Biochemist: The target is the FG-GAP repeat protein from Nitratifractor salsuginis: MRLFPKLIFFLMFTALAWTSQTKPGDFIPKGYREVERYKGDLNGDGRDDLVLIIKRIDKRNIVTDFAGQKVDRNRRGIIILFKSRNGYRLAARNTDCFSSENEEGGIYFPPELWIEIKKGKLYIEYLHGRYGYWQYVFRYHHSHFELIGYDASINHGPVVEKFISINFLTKKKLIRINTNKNAQGGDERFIERWSCIKWGQLITLSEIKDFDKLDWKFQKLFYEDLVESVGKKKELDR

The starting nanobody, numbered sequentially along its chain, is: DVQLQASGGGSVQAGGSLRLSCVASQNLSMFDIVGWYRQVPGSQRERVALIGGVRIRYAGSVEGRFTISRDNAKNSIYLQMNNLKPEDSAVYYCRAIYGYDYWGQGTQVTVSS

Backbone model:
């Protein structure tokens, strides 16, 4: 009964000064802390919304690695808050979808997570320096943040060896493969291929359990096309 | 010990410019990610700009005003800061990653209104 009166109380006060008192911290689940914050308009209302990156605070995930260093294996998540007249309201939450900064420990060099809000879209990018990058693009549509795009670049230092781009709205995939074995960066020679993909409903941000597993799934599409391309190229070069 | 040495901070009036420099003790082209961060006392460290391979990223608060670059011949990364605002006042840290995470000691930027 207390939960029901409290729920009614909250609903009865949604149009009142109570909403003007909501702060971003009110939306962070127990056992998490905010580690990054980004601003931009995500729902087209002209107000800057917030994207919070949160991190779990569980001491059992602070471990000593092989080299004797303390590493924090607490996973990260994302909270999206829409700015209202008198505060914020929850637009999306996914608490554990990002790997920690040091998931495996040791001398592993993890990708940097970069969040950007640009032209009403949410960009979630992993930067991996000389190894490349991969990026997810979300739009707010029908009360969800829908995955509309994926780009990945597989690099060797300054050289882009492979590139994949998937548009989940048009259901088209672009593959670029560098054929210049002597490229030093900026002088790549690309073979370009377009194909259609079979894709059902758009993935929503809230349902992604693990962005690393999602990346591996999309990298398989890369690998499948690469294996086919290499086979066809060898046949033609005979 | 510091393998990255940041410099170029100082005091400037709002609307002014500063150029930060960070000299690496090793060949800069080996680093996977180089960049600039800033921190105001009592606040979280904030990403300002990164170069990851050929990919450059800016925080939205500085885009169009700040430019990150690097000069591998001089083992240096730079942050050109134009149209400075009081909100840009912070200690600025350079960062470089190659197997390990390396940080400069920081350089203070103070923008007065």
């Amino acid at each position: 009964m207390r939960l029901f009166p409290k729920l009614i109380f909250f609903l009865m006060f949604t149009a009142l000064a109570w909403t003007s008192q909501t702060k971003p911290g009110d939306f962070i689940p127990k056992g998490y802390r905010e580690v990054e914050r980004y601003k931009g308009d995500l729902n087209g209302d002209g107000r800057d919304d917030l994207v919070l990156i949160i991190k779990r605070i569980d001491k059992r995930n602070i471990v000593t690695d092989f080299a004797g260093q303390k590493v924090d294996r607490n996973r990260r998540g994302i909270i999206i808050l829409f700015k209202s007249r008198n505060g914020y309201r929850l637009a999306a939450r996914n608490t554990d979808c990002f790997s920690s900064e040091n998931e495996e420990g040791g001398i592993y060099f993890p990708p940097e997570l970069w969040i950007e809000i640009k032209k009403g879209k949410l960009y979630i990018e992993y930067l991996h320096g000389r190894y490349g990058y991969w990026q997810y693009v979300f739009r707010y549509h029908h009360s969800h943040f829908e995955l509309i795009g994926y780009d990945a670049s597989i690099n060797h230092g300054p050289v882009v060896e492979k590139f994949i781009s998937i548009n989940f709205l048009t259901k088209k995939k672009l593959i670029r493969i560098n054929t210049n074995k002597n490229a030093q960066g900026g002088d790549e020679r690309f073979i370009e291929r377009w194909s259609c993909i079979k894709w059902g409903q758009l993935i929503t941000l809230s349902e992604i359990k693990d962005f690393d597993k999602l990346d591996w799934k999309f990298q398989k599409l890369f690998y499948e096309d690469l294996v086919e391309s290499v086979g066809k190229k060898k046949e033609l070069d005979r | 010990d510091v393998q990255l040495q940041a410099s170029g901070g100082g005091s400037v009036q709002a609307g002014g410019s500063l150029r930060l420099s960070c000299v690496a003790s090793q060949n800069l082209s080996m680093f996977d990610i180089v960049g600039w961060y800033r921190q105001v006392p009592g606040s979280q460290r904030e990403r300002v700009a990164l170069i990851g391979g050929v990919r450059i990223r800016y925080a939205g608060s500085v885009e169009g005003r700040f430019t990150i670059s690097r000069d591998n011949a001089k083992n240096s990364i730079y942050l050109q800061m134009n149209n400075l605002k009081p909100e840009d006042s912070a200690v600025y840290y350079c960062r470089a990653i190659y197997g390990y995470d390396y940080w400069g000691q920081g350089t203070q930027v103070t923008v007065s209104s």

Structural biologist: Every structure and outcome here is computed; none is measured.

Biochemist: The first variant combines D32S, R57E and R95Q. Binder D32 contacts target F109 and R130, with a salt bridge to the latter. Binder R57 lies against target W114 and pairs with E125, while binder R95 pairs with target E112. What is the binding consequence?

Structural biologist: Greatly reduced predicted binding. The variant cannot be placed reliably on the target. Losing three salt bridges and putting an acid near target E125 probably explains it, though no single mutation can be blamed. The starting design remains the incumbent.

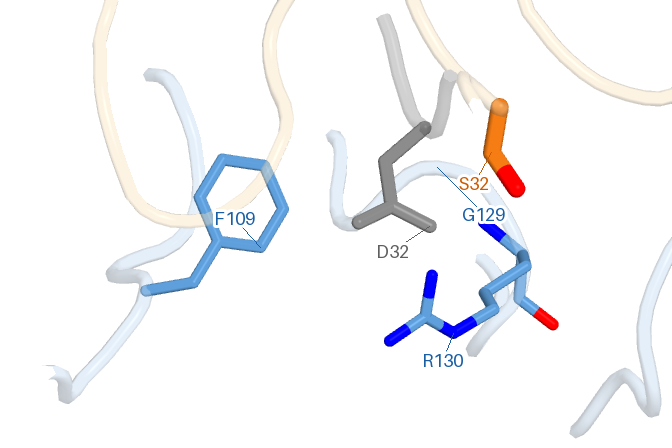
D32S, laid onto the earlier pose, by target F109, G129 and R130, with the old side chain gray, the new one orange and target residues blue. Here and below, any dashes link polar atoms that lie close in one sampled model; the text counts only contacts that most of the models share.

Biochemist: Binder Y58, in CDR2, only grazes target W114. Any binding penalty from Y58I?

Structural biologist: None; the prediction is a bonus. Isoleucine also just grazes W114, so the contacts don't explain the gain. This variant becomes the incumbent.

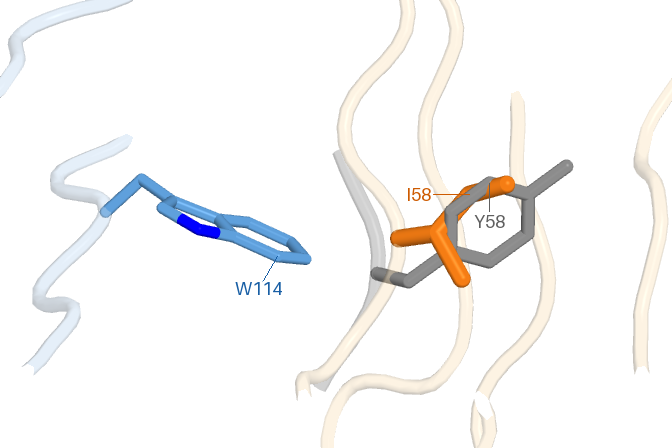
Y58I beside target W114.

Biochemist: Binder G53, also in CDR2, hardly reaches target G129. Is binding preserved, improved or reduced following G53F?

Structural biologist: Improved, in the model. The ring settles against target R130, G157 and P158, probably covering loop surface that glycine leaves bare. Binder I33 also gains target H128, and binder Y98 replaces I97 against target F109. G53F joins the incumbent.

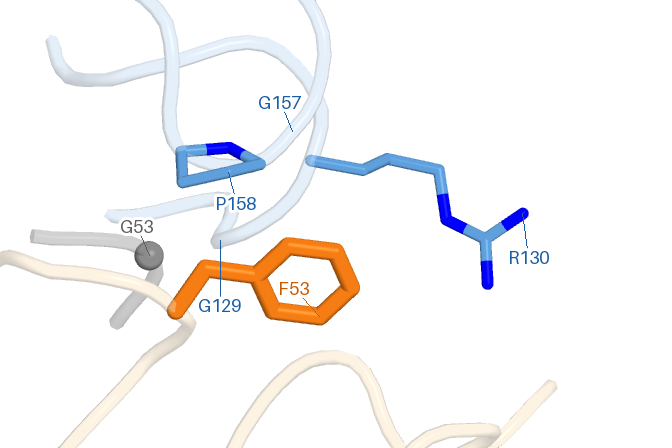
G53F among target G129, R130, G157 and P158.

Biochemist: In CDR3, binder Y100 hydrogen-bonds to target D65 and rests against D65, Q69 and V71. Is Y100R harmful or helpful to the complex?

Structural biologist: Neither; it is predicted to be roughly neutral. Arginine gives up those contacts for a hydrogen bond to target Q69, while binder L50 picks up target L127. Either the changes balance or this patch contributes little. The incumbent keeps tyrosine.

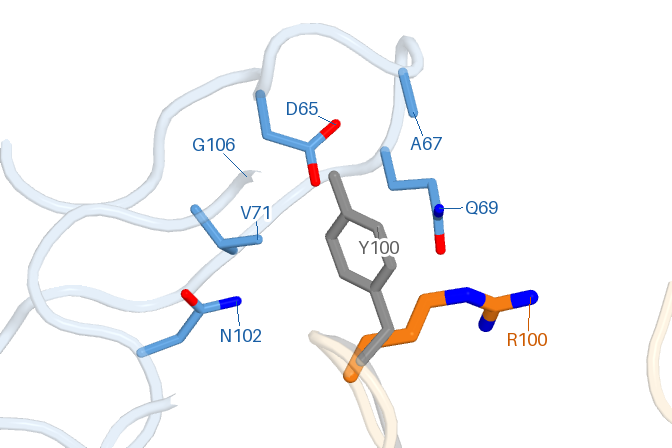
Y100R near target D65, Q69 and V71.

Biochemist: Binder I97, in CDR3, now only skims target E112. What does I97E do to binding?

Structural biologist: Predicted binding is essentially unaltered. The glutamate brushes target F109, and binder Y100 loses its packing against target D65. An acid near E112 might seem risky, but this side chain appears too loosely engaged to matter. The incumbent stands.

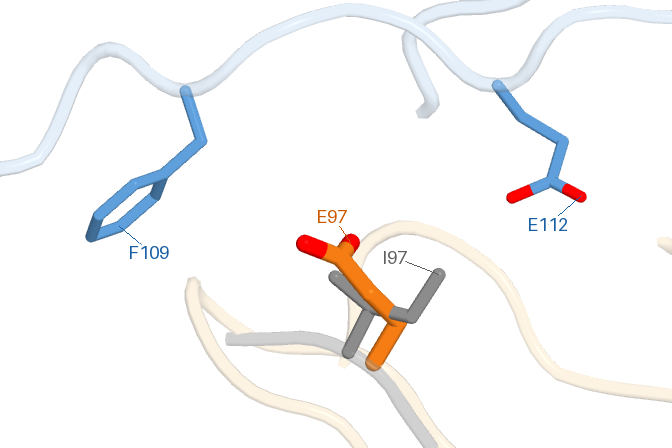
I97E near target F109 and E112.

Biochemist: Binder R57, in CDR2, lies against target W114 and L127 and forms salt bridges with E116 and E125. Does R57Y carry a penalty?

Structural biologist: Yes, a large predicted penalty. Tyrosine still contacts W114 and L127 and hydrogen-bonds to E125, but both salt bridges go. Binder R55, Y98 and Y100 also lose some packing. A neutral ring seems a poor substitute for positive charge between two glutamates, so R57 stays.

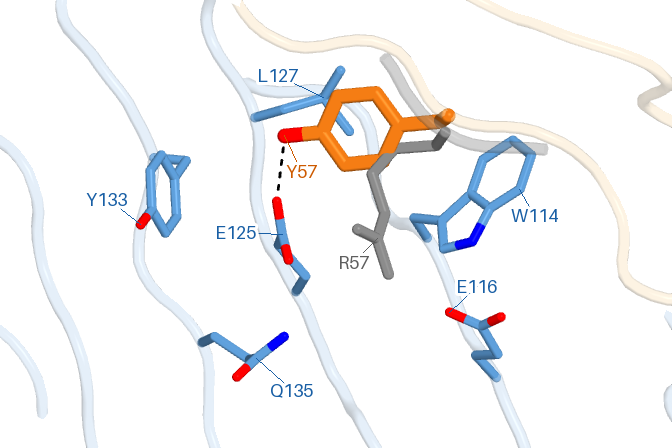
R57Y among target W114, E116, E125 and L127.

Biochemist: Back to binder Y100 and its contacts with target D65, Q69 and V71. Is binding preserved, improved or reduced with Y100N?

Structural biologist: Preserved, by prediction. Asparagine makes no lasting target contact. Elsewhere, binder E63 gains a salt bridge to target K118, and binder I33 loses target H128. Together with the arginine result, this suggests the tyrosine's contacts are dispensable. The incumbent is unchanged.

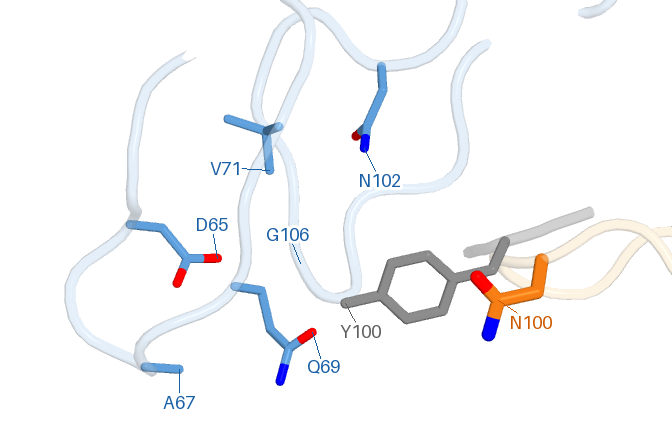
Y100N near target D65, Q69 and V71.

Biochemist: Next come A59I, Y98L and G99Y together. Binder A59, in CDR2, grazes target W114. In CDR3, Y98 rests on target F109, and G99 skims target N102, Y108 and F109. Harmful or helpful?

Structural biologist: Helpful, according to the prediction. Binder I59 now sits against W114, L98 keeps the F109 contact, and Y99 meets target F66 and F109. Binder D32 also gains target G129. Larger side chains plausibly bury more aromatic surface, but the credit can't be divided. All three enter the incumbent.

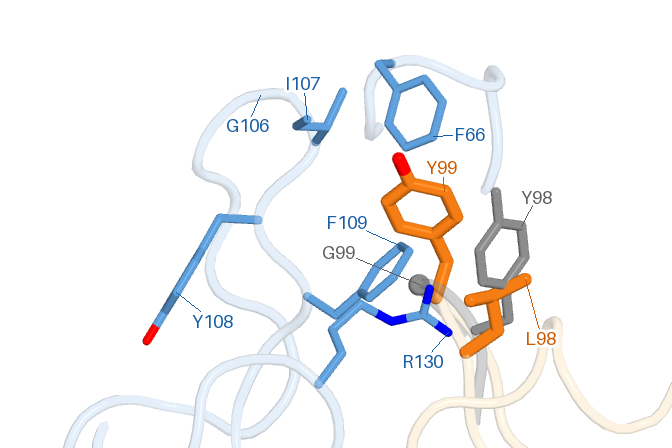
G99Y and Y98L near target F66, Y108 and F109.

Biochemist: Binder F53 covers target R130, G157 and P158. What is the consequence of reverting it with F53G?

Structural biologist: Reduced predicted binding. Glycine just grazes target G129. Binder M30 also loses its backbone hydrogen bond to target R130, and binder L98 loses target F109. The ring thus appears to matter in this background too, perhaps also by steadying other contacts. F53 stays.

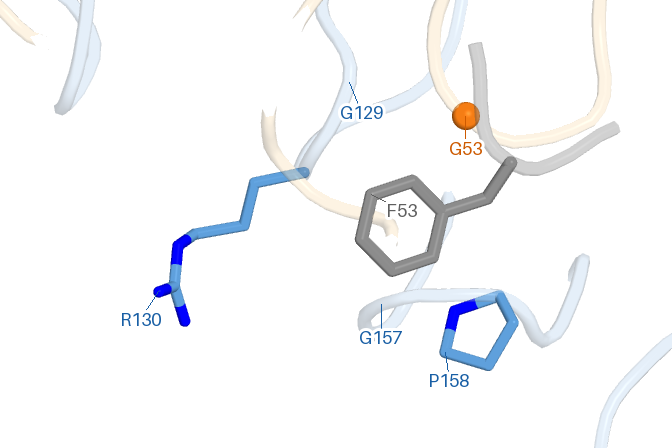
F53G by target G129, R130, G157 and P158.

Biochemist: Binder R55, in CDR2, forms a salt bridge with target E125, lies against L127 and Y133, and hydrogen-bonds to Y133. Any penalty from R55G?

Structural biologist: Yes, the model gives a heavy one. Glycine holds no steady contact, and the interface shifts. Binder R57 loses its bridge to target E116, and new links from binder Y37 and R47 to target E112 evidently don't compensate. Arginine probably counts for both its charged tip and its long stem, though glycine may also loosen the loop. The incumbent retains R55.

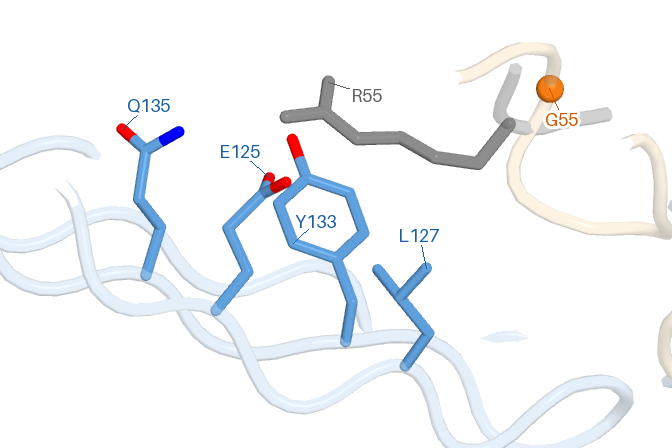
R55G near target E125, L127 and Y133.

Biochemist: Again binder F53, against target R130, G157 and P158. Does F53H preserve, improve or reduce binding?

Structural biologist: It reduces predicted binding. Histidine touches the same three residues, and binder Y99 even gains target I107, so the contacts alone don't account for it. With glycine also falling short, I infer that this site prefers a large, nonpolar ring. Phenylalanine is kept.

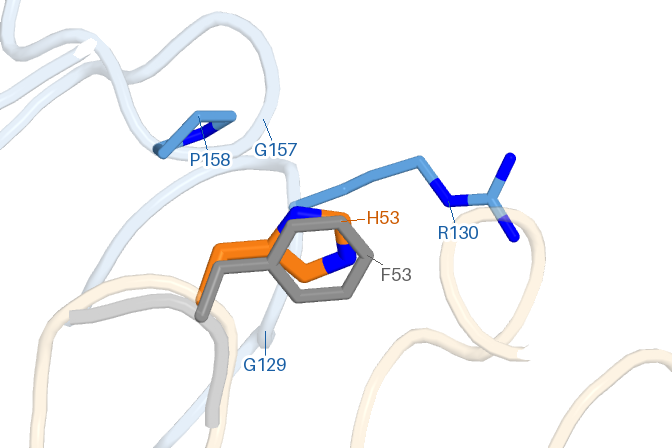
F53H against target R130, G157 and P158.

Biochemist: In the incumbent, binder I97 rests against target E112. Does I97V harm or help?

Structural biologist: Neither, as modelled. The shorter valine makes no persistent contact, at no evident cost. As with glutamate, the position seems to contribute little. The incumbent keeps isoleucine.

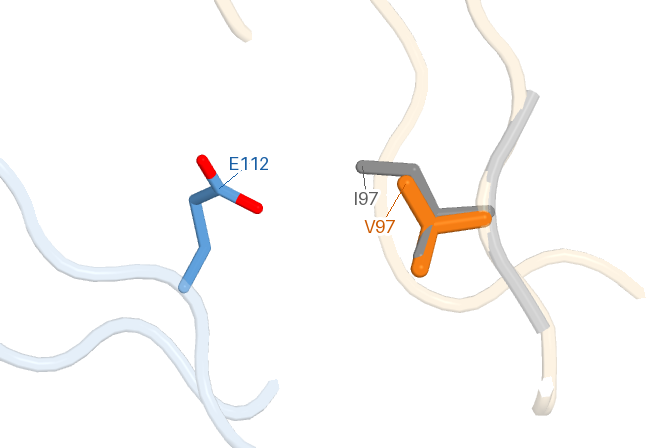
I97V beside target E112.

Biochemist: Now I33L, R57L and Y99I. Binder I33, in CDR1, contacts target E112 and L127. Binder R57 bridges target E116 and E125 while touching W114 and L127, and binder Y99 meets target F66 and F109. How does binding respond?

Structural biologist: It is predicted to weaken. Binder L33 trades E112 for target G129, L57 keeps its packing without the salt bridges, and I99 leaves both phenylalanines for target I107. Binder R55 also loses its hydrogen bond to target Y133. Losing charge at 57 fits the R57Y result, but the other mutations may contribute. None is carried forward.

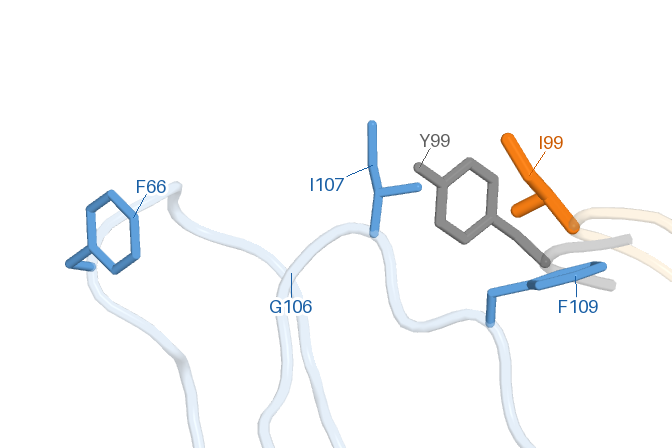
Y99I near target F66, I107 and F109.

Biochemist: Take R95S, I97L and Y99W, all in CDR3. Binder R95 forms a salt bridge with target E112, binder I97 rests against that same glutamate, and binder Y99 contacts target F66 and F109. Is there a penalty?

Structural biologist: Yes, a large one is predicted. Binder S95 has no stable contact, L97 still touches E112, and W99 keeps F109 but exchanges F66 for target Y108. Binder R47 now bridges to E112, apparently without making up the loss. Removing R95 is a plausible cause, though it is never tested alone. The incumbent holds.

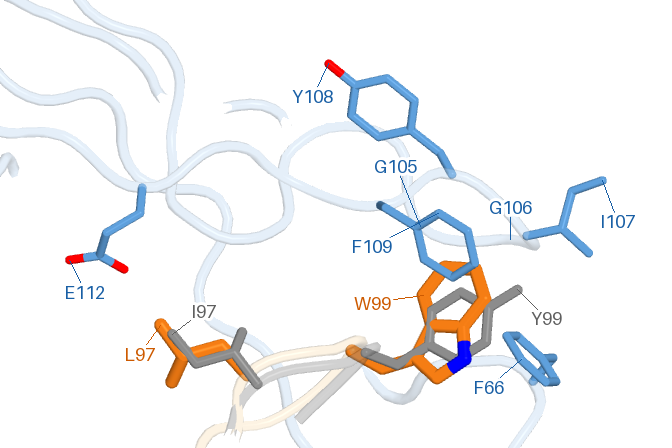
Y99W and I97L near target F66, Y108, F109 and E112.

Biochemist: Which design is best overall?

Structural biologist: The one carrying G53F, Y58I, A59I, Y98L and G99Y, with a confidently modelled interface and far better predicted binding than the start: DVQLQASGGGSVQAGGSLRLSCVASQNLSMFDIVGWYRQVPGSQRERVALIGFVRIRIIGSVEGRFTISRDNAKNSIYLQMNNLKPEDSAVYYCRAILYYDYWGQGTQVTVSS

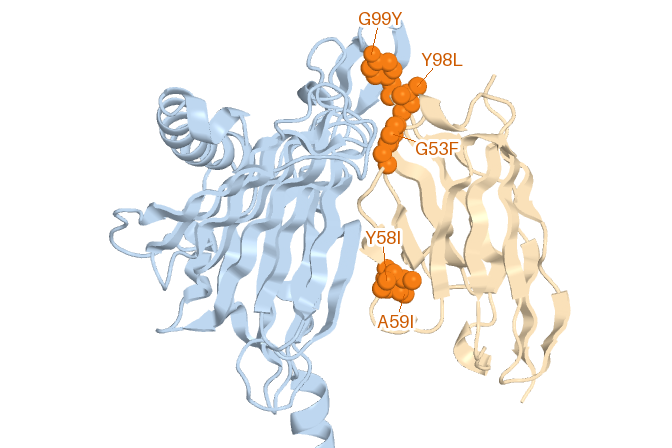
The final complex, with the target pale blue, the binder pale orange and side chains that differ from the start as orange spheres.

Biochemist: What does this target want from a binder?

Structural biologist: The predictions favor positive charge facing its acidic strands, surrounded by hydrophobic packing. The clearest evidence is for arginines at binder 55 and 57, facing target E125 and E116, and phenylalanine at binder 53, against target R130, G157 and P158. Binder R95 and D32 pair with target E112 and R130 respectively and look worth keeping, though they are only changed in combinations.

Binder I59 against target W114, with L98 and Y99 around target F109 and F66, is favored as a set. Isoleucine is preferred over tyrosine at binder 58 for no visible reason, while binder 97 and 100 tolerate the single substitutions tried. Avoid removing the CDR2 arginines or making binder 53 smaller or more polar, since predicted binding can fall even when the replacement touches the same residues.